# Mutating a minibinder against a curlin

The binder covered a face of a curlin from Roseobacteraceae that was built mostly of β-strands. Along these strands, glycines and small polar residues lay among larger aromatic and aliphatic side chains. The binder, a 67-residue miniprotein, met this surface with three helices, two strands and their loops.

Target sequence: MKKIFATVAVSALLSGAAYAQNISIVDQGGFFNNQTTMQAGANLAMTGQYGLANGAFTGQNGSGNFSGTLQVGGWNGSVTTQAGHLNAAGTSQFGTGHYSNTNQVGVGNGSNTIQVDGVSPH

Starting binder sequence: ESLLERLREEPGAFFGIPVSGEQARAIAEISRRAADEAESEEVREFLREVAEEAEQGFAVFPFPKPQ

Folding the sequences together gives this model.
């Protein structure tokens, strides 16, 4: 297991990583999850969908862009589009019926989106 | 060649980001429920780890690895 869940105190850390090619890693667990990744240039996309009927789209045009999407639950939707260089977007959705749309144009932009079902206080 | 091992070898990773206690409790419950319904042991293990991070106050979130 090593350090996959290392604690990071914070605002997105944009590394200066340059990718030589497009890389897309997709893992789907459950039922009727759907995703589409479109990449032009040299970019990294990671998508994990776990549950029922989650949908994800990632589009990247340029170099050094990173997009990560994690959906846990059901009926969550995510759209991430990046045009340019060294842009980073992370999206995590936990629960039911969340929607996120992230669009980055330029160089070195960062986005962090976390969506969770509403809960009552104790 | 587990899911977790494949993710470690790529230039991205999952990290924990601080969230409120209300959000952490919701994430833990949602992730644990999803793990109980997962078909593969690898996915169950991952989702239980997501829940454990939430119990410590952290939401699992994808980041680029540092150079």
């Amino acid at each position: 297991m090593k350090k996959i869940f290392a604690t990071v105190a914070v605002s997105a850390l944009l590394s200066g990583a340059a990718y030589a090619q497009n890389i897309s890693i997709v893992d789907q667990g459950g039922f009727f999850n759907n995703q589409t990744t479109m990449q032009a240039g040299a970019n990294l996309a990671m998508t994990g969908q776990y549950g029922l009927a989650n949908g994800a789209f990632t589009g990247q045009n340029g170099s050094g862009n990173f997009s990560g999407t994690l959906q846990v639950g059901g009926w969550n939707g995510s759209v991430t589009t990046q045009a340019g260089h060294l842009n980073a977007a992370g999206t995590s959705q936990f629960g039911t019926g969340h929607y996120s749309n992230t669009n980055q144009v330029g160089v070195g932009n960062g986005s962090n989106t976390i969506q969770v079902d509403g809960v009552s206080p104790h | 060649e587990s899911l977790l091992e494949r993710l470690r070898e790529e230039p991205g990773a999952f990290f924990g980001i601080p969230v409120s206690g209300e959000q952490a409790r919701a994430i833990a419950e949602i992730s644990r429920r999803a793990a109980d319904e997962a078909e593969s042991e690898e996915v169950r293990e991952f989702l239980r780890e997501v829940a454990e991070e939430a119990e410590q106050g952290f939401a699992v979130f994808p980041f680029p690895k540092p150079q």

All structures and effects on binding described here were computed by a prediction model, and none was measured. Each mutant was made from the best design so far and compared with it.

## 1. R25L and E49V

The mutant combining R25L and E49V ranked lower than the starting design and was dropped. The binder's Glu49, in helix 3, had rested against the target's Phe5, while Arg25 in helix 2 had no steady partner. Both mutations replaced charged helical residues with hydrophobic ones, and valine is a poor helix former. The model could not place the mutant confidently, so its contacts were unknown.

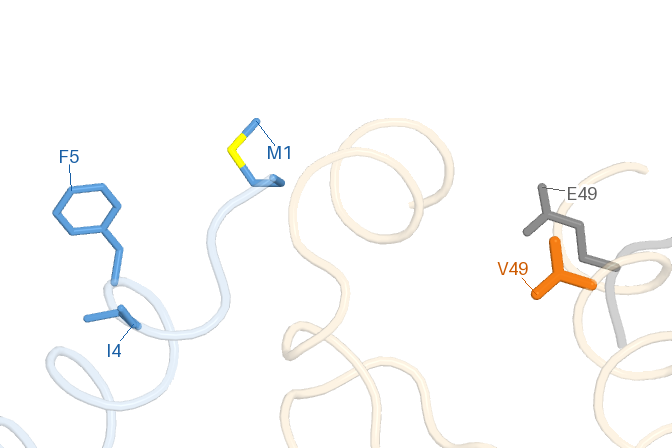
E49V near the target's Ile4 and Phe5, with the old side chain gray, the new one orange and target residues blue. Dashes in these pictures mark polar contacts in a single prediction; the description keeps to bonds found in a majority of the models.

## 2. G16V and E53A

With G16V and E53A, the modelled interaction got weaker, and the pair was discarded. Neither Gly16 in the binder's first strand nor Glu53 in helix 3 had touched the target consistently, and the mutant's placement was uncertain. The contacts offered no explanation, although glycine can adopt backbone angles that valine cannot.

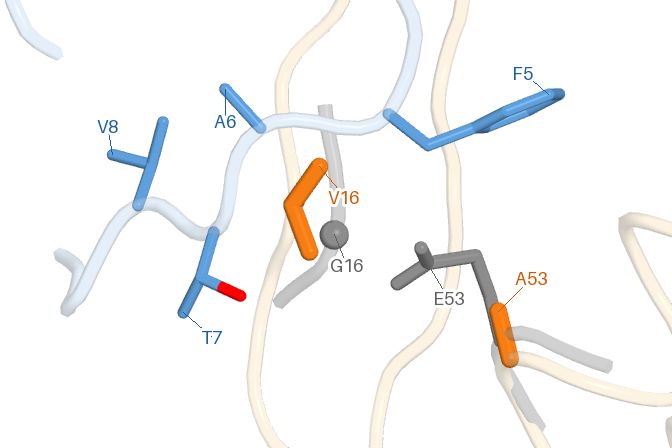
G16V and E53A laid onto the earlier pose, near the target's Phe5, Ala6, Thr7 and Val8.

## 3. I27L and L47V

Pairing I27L with L47V proved inferior by the score, leaving the starting design in place. The binder's Ile27, in helix 2, had lain against the target's Phe94 and Val116, and Leu47, in helix 3, against Tyr50 and Val72. No reliable pose emerged. Both mutations preserved hydrophobicity but changed branching, which suggested that shape mattered at one or both sites.

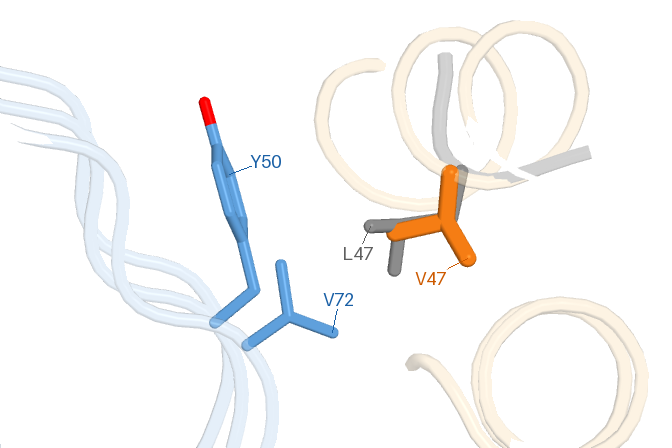
L47V laid onto the earlier pose, beside the target's Tyr50 and Val72.

## 4. F61V

F61V ranked higher and became the best design so far. In the binder's second strand, Phe61 had covered the target's Gly90, Thr91, Asn112 and Ile114, whereas valine touched only Gly90 and Ile114.

The pose shifted. The binder's Ile17, Pro62 and Phe63 gained contacts with the target's Asn112, Leu70 and Ala88, respectively, while its Pro11, Phe14 and Gln23 lost Leu44, Met46 and Val116. A smaller residue well suited to strands may have let its neighbours settle closer to the sheet.

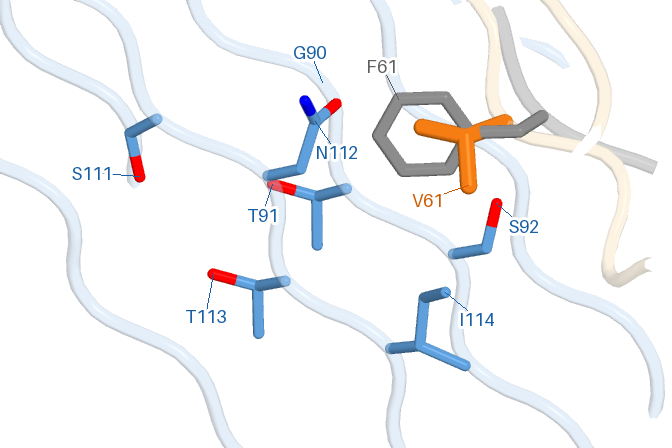
F61V beside the target's Gly90, Thr91, Asn112 and Ile114.

## 5. L47V

Added alone to the F61V design, L47V weakened the modelled interaction and was not kept. The binder's Leu47 had been bridging the target's Tyr50 and Val72, and with valine the model found no convincing arrangement. Here the mutation was isolated: valine was probably too short to fill the site, less comfortable in the helix, or both.

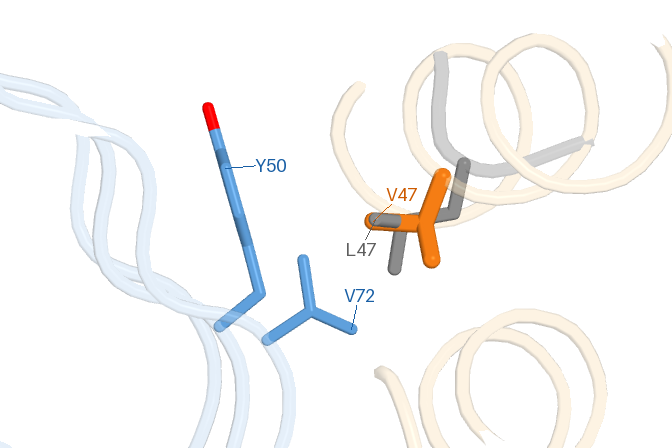
L47V beside the target's Tyr50 and Val72.

## 6. E39N and F46L

The E39N and F46L mutant ranked lower and was set aside. The binder's Glu39, in a loop, had only grazed the target's Phe31, but Phe46 in helix 3 had nestled among the target's Ile4, Phe5, Tyr50 and Leu70. The mutant had no dependable pose. Losing a broad ring from that hydrophobic cluster was a plausible cause, though it was not tested alone.

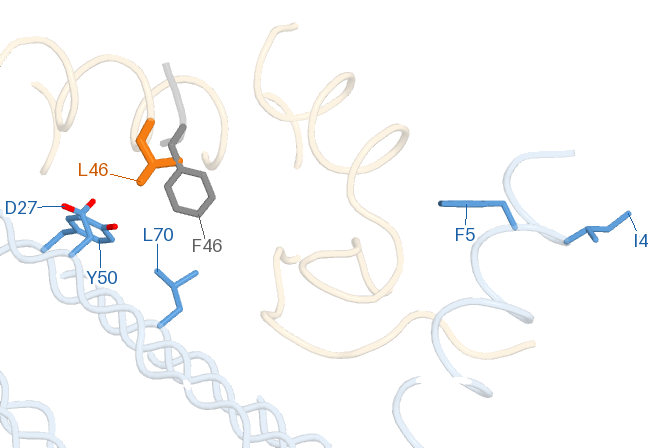
F46L among the target's Ile4, Phe5, Tyr50 and Leu70.

## 7. S31N and E42M

S31N with E42M was inferior by the score, so the F61V design stood. The binder's Ser31, in helix 2, had brushed the target's Val72 and Phe94, and Glu42, in helix 3, had leaned on the target's Ile4. Asparagine might have crowded a hydrophobic patch, but without a trustworthy pose the two effects could not be separated.

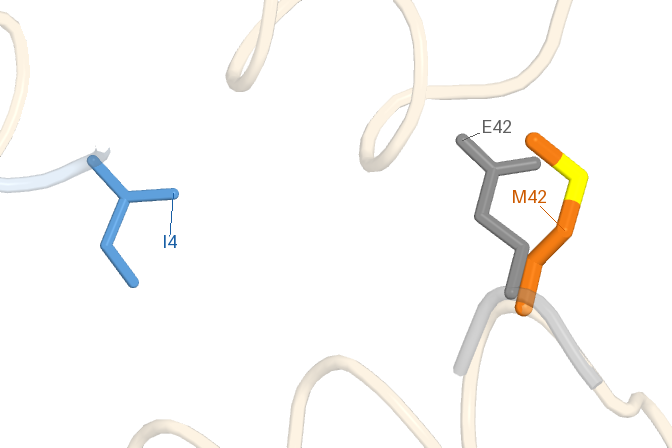
E42M beside the target's Ile4.

## 8. I17F and F63R

With I17F and F63R, the modelled interaction got much stronger, and both mutations were carried forward. The binder's loop residue Phe63 had lain over the target's Ala88, Ala89, Gly90 and Asn112. Arginine kept the first three contacts, reached Phe66, and hydrogen-bonded to Asn112 and the backbone of Ser111. Its long stem and polar tip seemed to suit this patch of small residues bordered by hydrogen-bond acceptors.

In the binder's first strand, Phe17 retained isoleucine's contact with the target's Ile114 but lost Asn112. As the pose shifted, the binder's Phe14, Phe15 and Pro62 picked up the target's Met46, Asn112 and Thr91, respectively. Neither mutation could be credited alone.

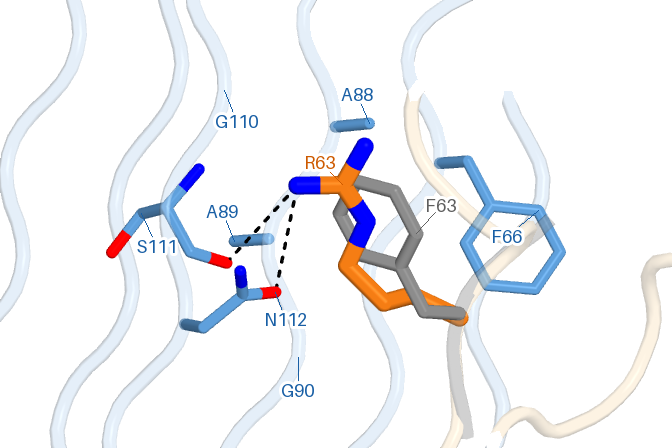
F63R beside the target's Phe66, Ala88, Ala89, Gly90, Ser111 and Asn112.

## 9. A59Y

A59Y ranked far lower than the best design so far and was rejected. The binder's Ala59, in the second strand, had sat against the target's Ile114, as had Phe17 and Val61. With tyrosine the complex could not be modelled confidently, probably because this crowded spot had no room for another ring.

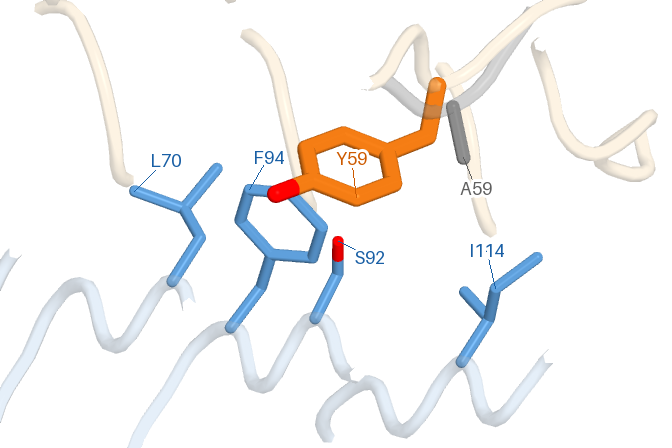
A59Y laid onto the earlier pose, near the target's Leu70, Ser92, Phe94 and Ile114.

## 10. V60M and P62H

Together, V60M and P62H made the modelled interaction much weaker, and neither was retained. The binder's Val60, in the second strand, had formed a backbone hydrogen bond with the target's Ser92. Pro62, in the following loop, had fitted against the target's Gly68, Thr69, Leu70, Gly90 and Thr91. The mutant's position was unresolved. Histidine may have been too bulky for that niche, and methionine may have held the strand less firmly.

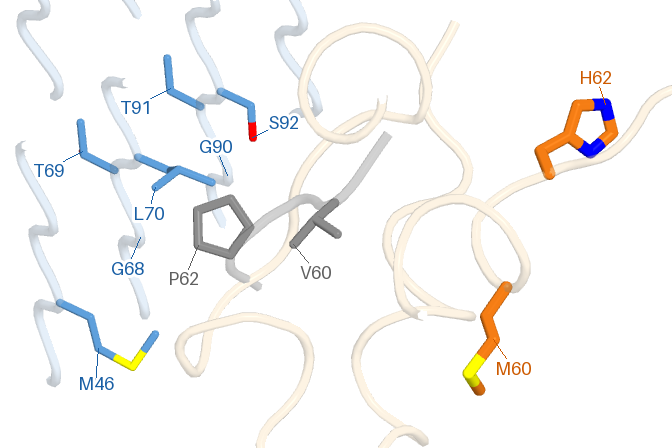
P62H and V60M laid onto the earlier pose, near the target's Gly68, Leu70, Gly90 and Ser92.

## 11. P62F and P64K

The mutant carrying P62F and P64K was far inferior by the score and was abandoned. It removed the binder's Pro62 from its niche and Pro64 from the target's Phe66, and yielded no credible pose. Losing two prolines could have loosened the loop. Like histidine, phenylalanine might also have overfilled position 62, though both were tried alongside another mutation.

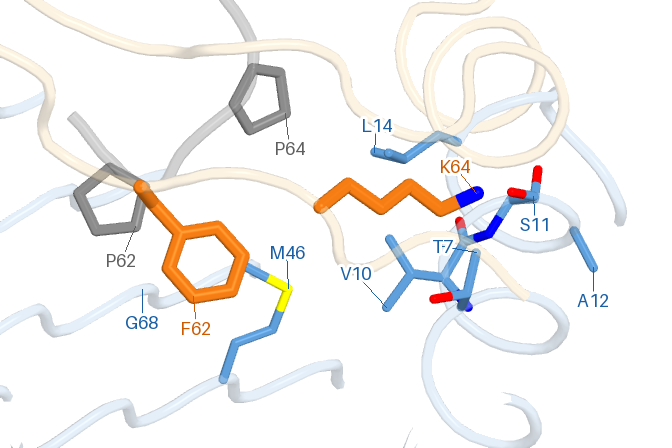
P62F and P64K laid onto the earlier pose, near the target's Leu14, Met46 and Gly68.

## 12. L7D

L7D ranked far lower and was not adopted. The binder's Leu7, in helix 1, had made no lasting target contact, and the mutant could not be placed reliably, so contacts did not explain the result. Aspartate, short and negatively charged, is a poor helix former and may have unsettled the helix.

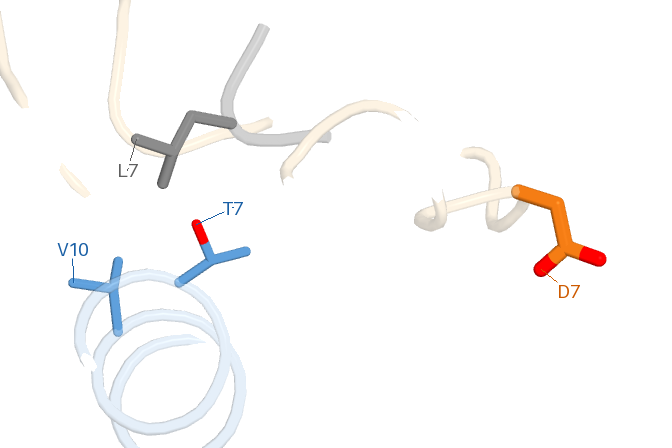
L7D laid onto the earlier pose, near the target's Thr7 and Val10.

## 13. R6L and V60A

R6L plus V60A greatly weakened the modelled interaction, and the pair was dropped. The binder's Arg6, in helix 1, had only skimmed the target's Thr7, while Val60 supplied the backbone bond to the target's Ser92. No clear pose was found. Alanine, like methionine, favors strands less than valine does and might have undermined that bond, but R6L could also have contributed.

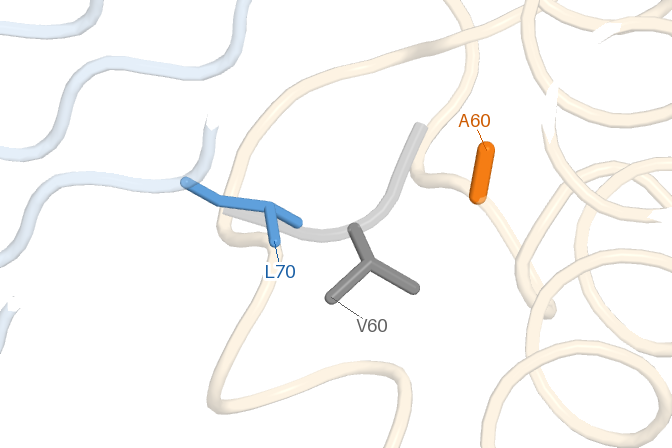
V60A laid onto the earlier pose, beside the target's Leu70.

## 14. F14M and E39H

By the score, F14M with E39H was far inferior and was discarded. Of these two binder loop residues, Phe14 had pressed on the target's Met46, and Glu39 had scarcely reached the target's Phe31. The mutant's placement was doubtful. Flexible methionine may have been a poor substitute for a rigid ring, although Glu39 had now been replaced in two lower-ranking mutants.

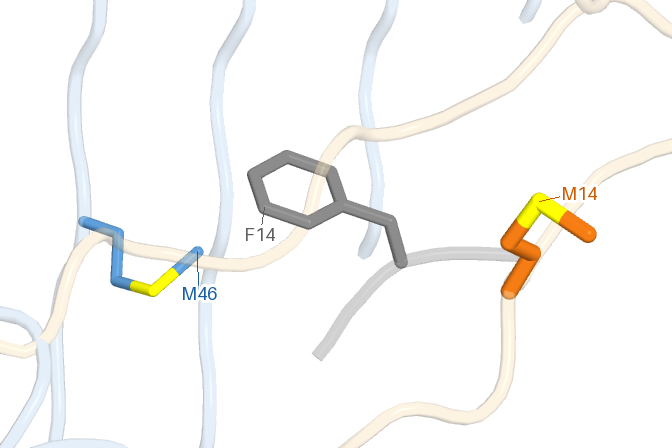
F14M laid onto the earlier pose, beside the target's Met46.

## 15. L3I and G12V

The combination of L3I and G12V ranked far lower and was not kept. In helix 1, the binder's Leu3 had rested on the target's Lys3, whereas isoleucine made only glancing contact with the target's Asp27 and Tyr50. In the binder's loop, Val12 reached the target's Met46, where glycine had had no steady partner.

The pose moved, however, and the binder's Phe15, Pro62 and Arg63 lost the target's Asn112, Thr91 and Phe66, respectively. The new contact apparently did not make up for the rearrangement.

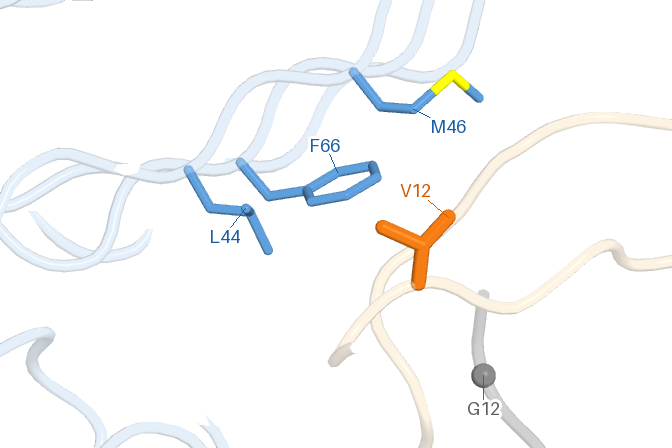
G12V near the target's Leu44, Met46 and Phe66, with the old binder laid onto the new pose.

## 16. L7R and A38M

L7R with A38M ranked higher and became the best design so far. The binder's loop residue Ala38 had lacked a steady partner, but methionine reached the target's Gly29 and Gly30, whose exposed backbone could accommodate a long, flexible side chain.

The binder's Arg7, like leucine, made no consistent contact. Nearby, its Glu5 gained a salt bridge with the target's Lys3, and its Arg6 settled against the target's Val10 and Met46. The binder's Pro62 lost the target's Thr91. Arginine, unlike aspartate, favors helices, which might explain why it was tolerated, but the gain belonged to the pair.

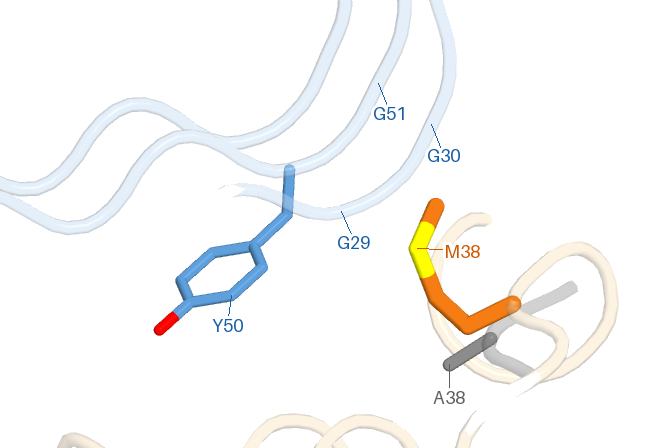
A38M near the target's Gly29, Gly30, Tyr50 and Gly51.

## The resulting design

The best design overall carried L7R, I17F, A38M, F61V and F63R. It ranked far higher than the start, and its interface was predicted with confidence.

Final binder sequence: ESLLERRREEPGAFFGFPVSGEQARAIAEISRRAADEMESEEVREFLREVAEEAEQGFAVVPRPKPQ

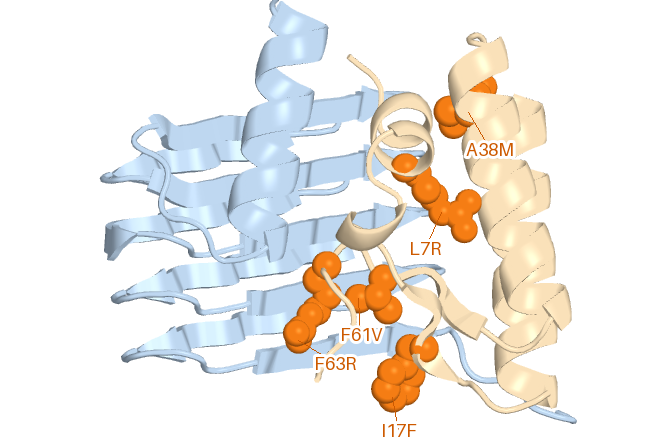
The final complex, with the target pale blue, the binder pale orange and side chains that differ from the start as orange spheres.

## What this target wants from a binder

The predictions favored hydrophobic helical residues over the target's Tyr50, Leu70, Val72, Phe94 and Val116, supplied by the binder's Ile27, Ile30, Phe46, Leu47 and Val50. The clearest evidence was for leucine over valine at position 47.

Across the target's strands, they favored compact binder residues: Ala59 against Ile114, Val60 backbone-bonded to Ser92, Val61 over Gly90, and Pro62 beside Gly68. The best design also placed its Phe14 on Met46, Phe17 on Ile114, Arg63 within hydrogen-bonding reach of Ser111 and Asn112, and Met38 over Gly29 and Gly30, although these positions were tested only in pairs.

The predictions argued against aromatic bulk at binder positions 59 and 61 and against aspartate at position 7. Less conclusively, they also discouraged shrinking the binder's Phe46 or replacing its Val60, its prolines at 62 and 64, or its glycines at 12 and 16.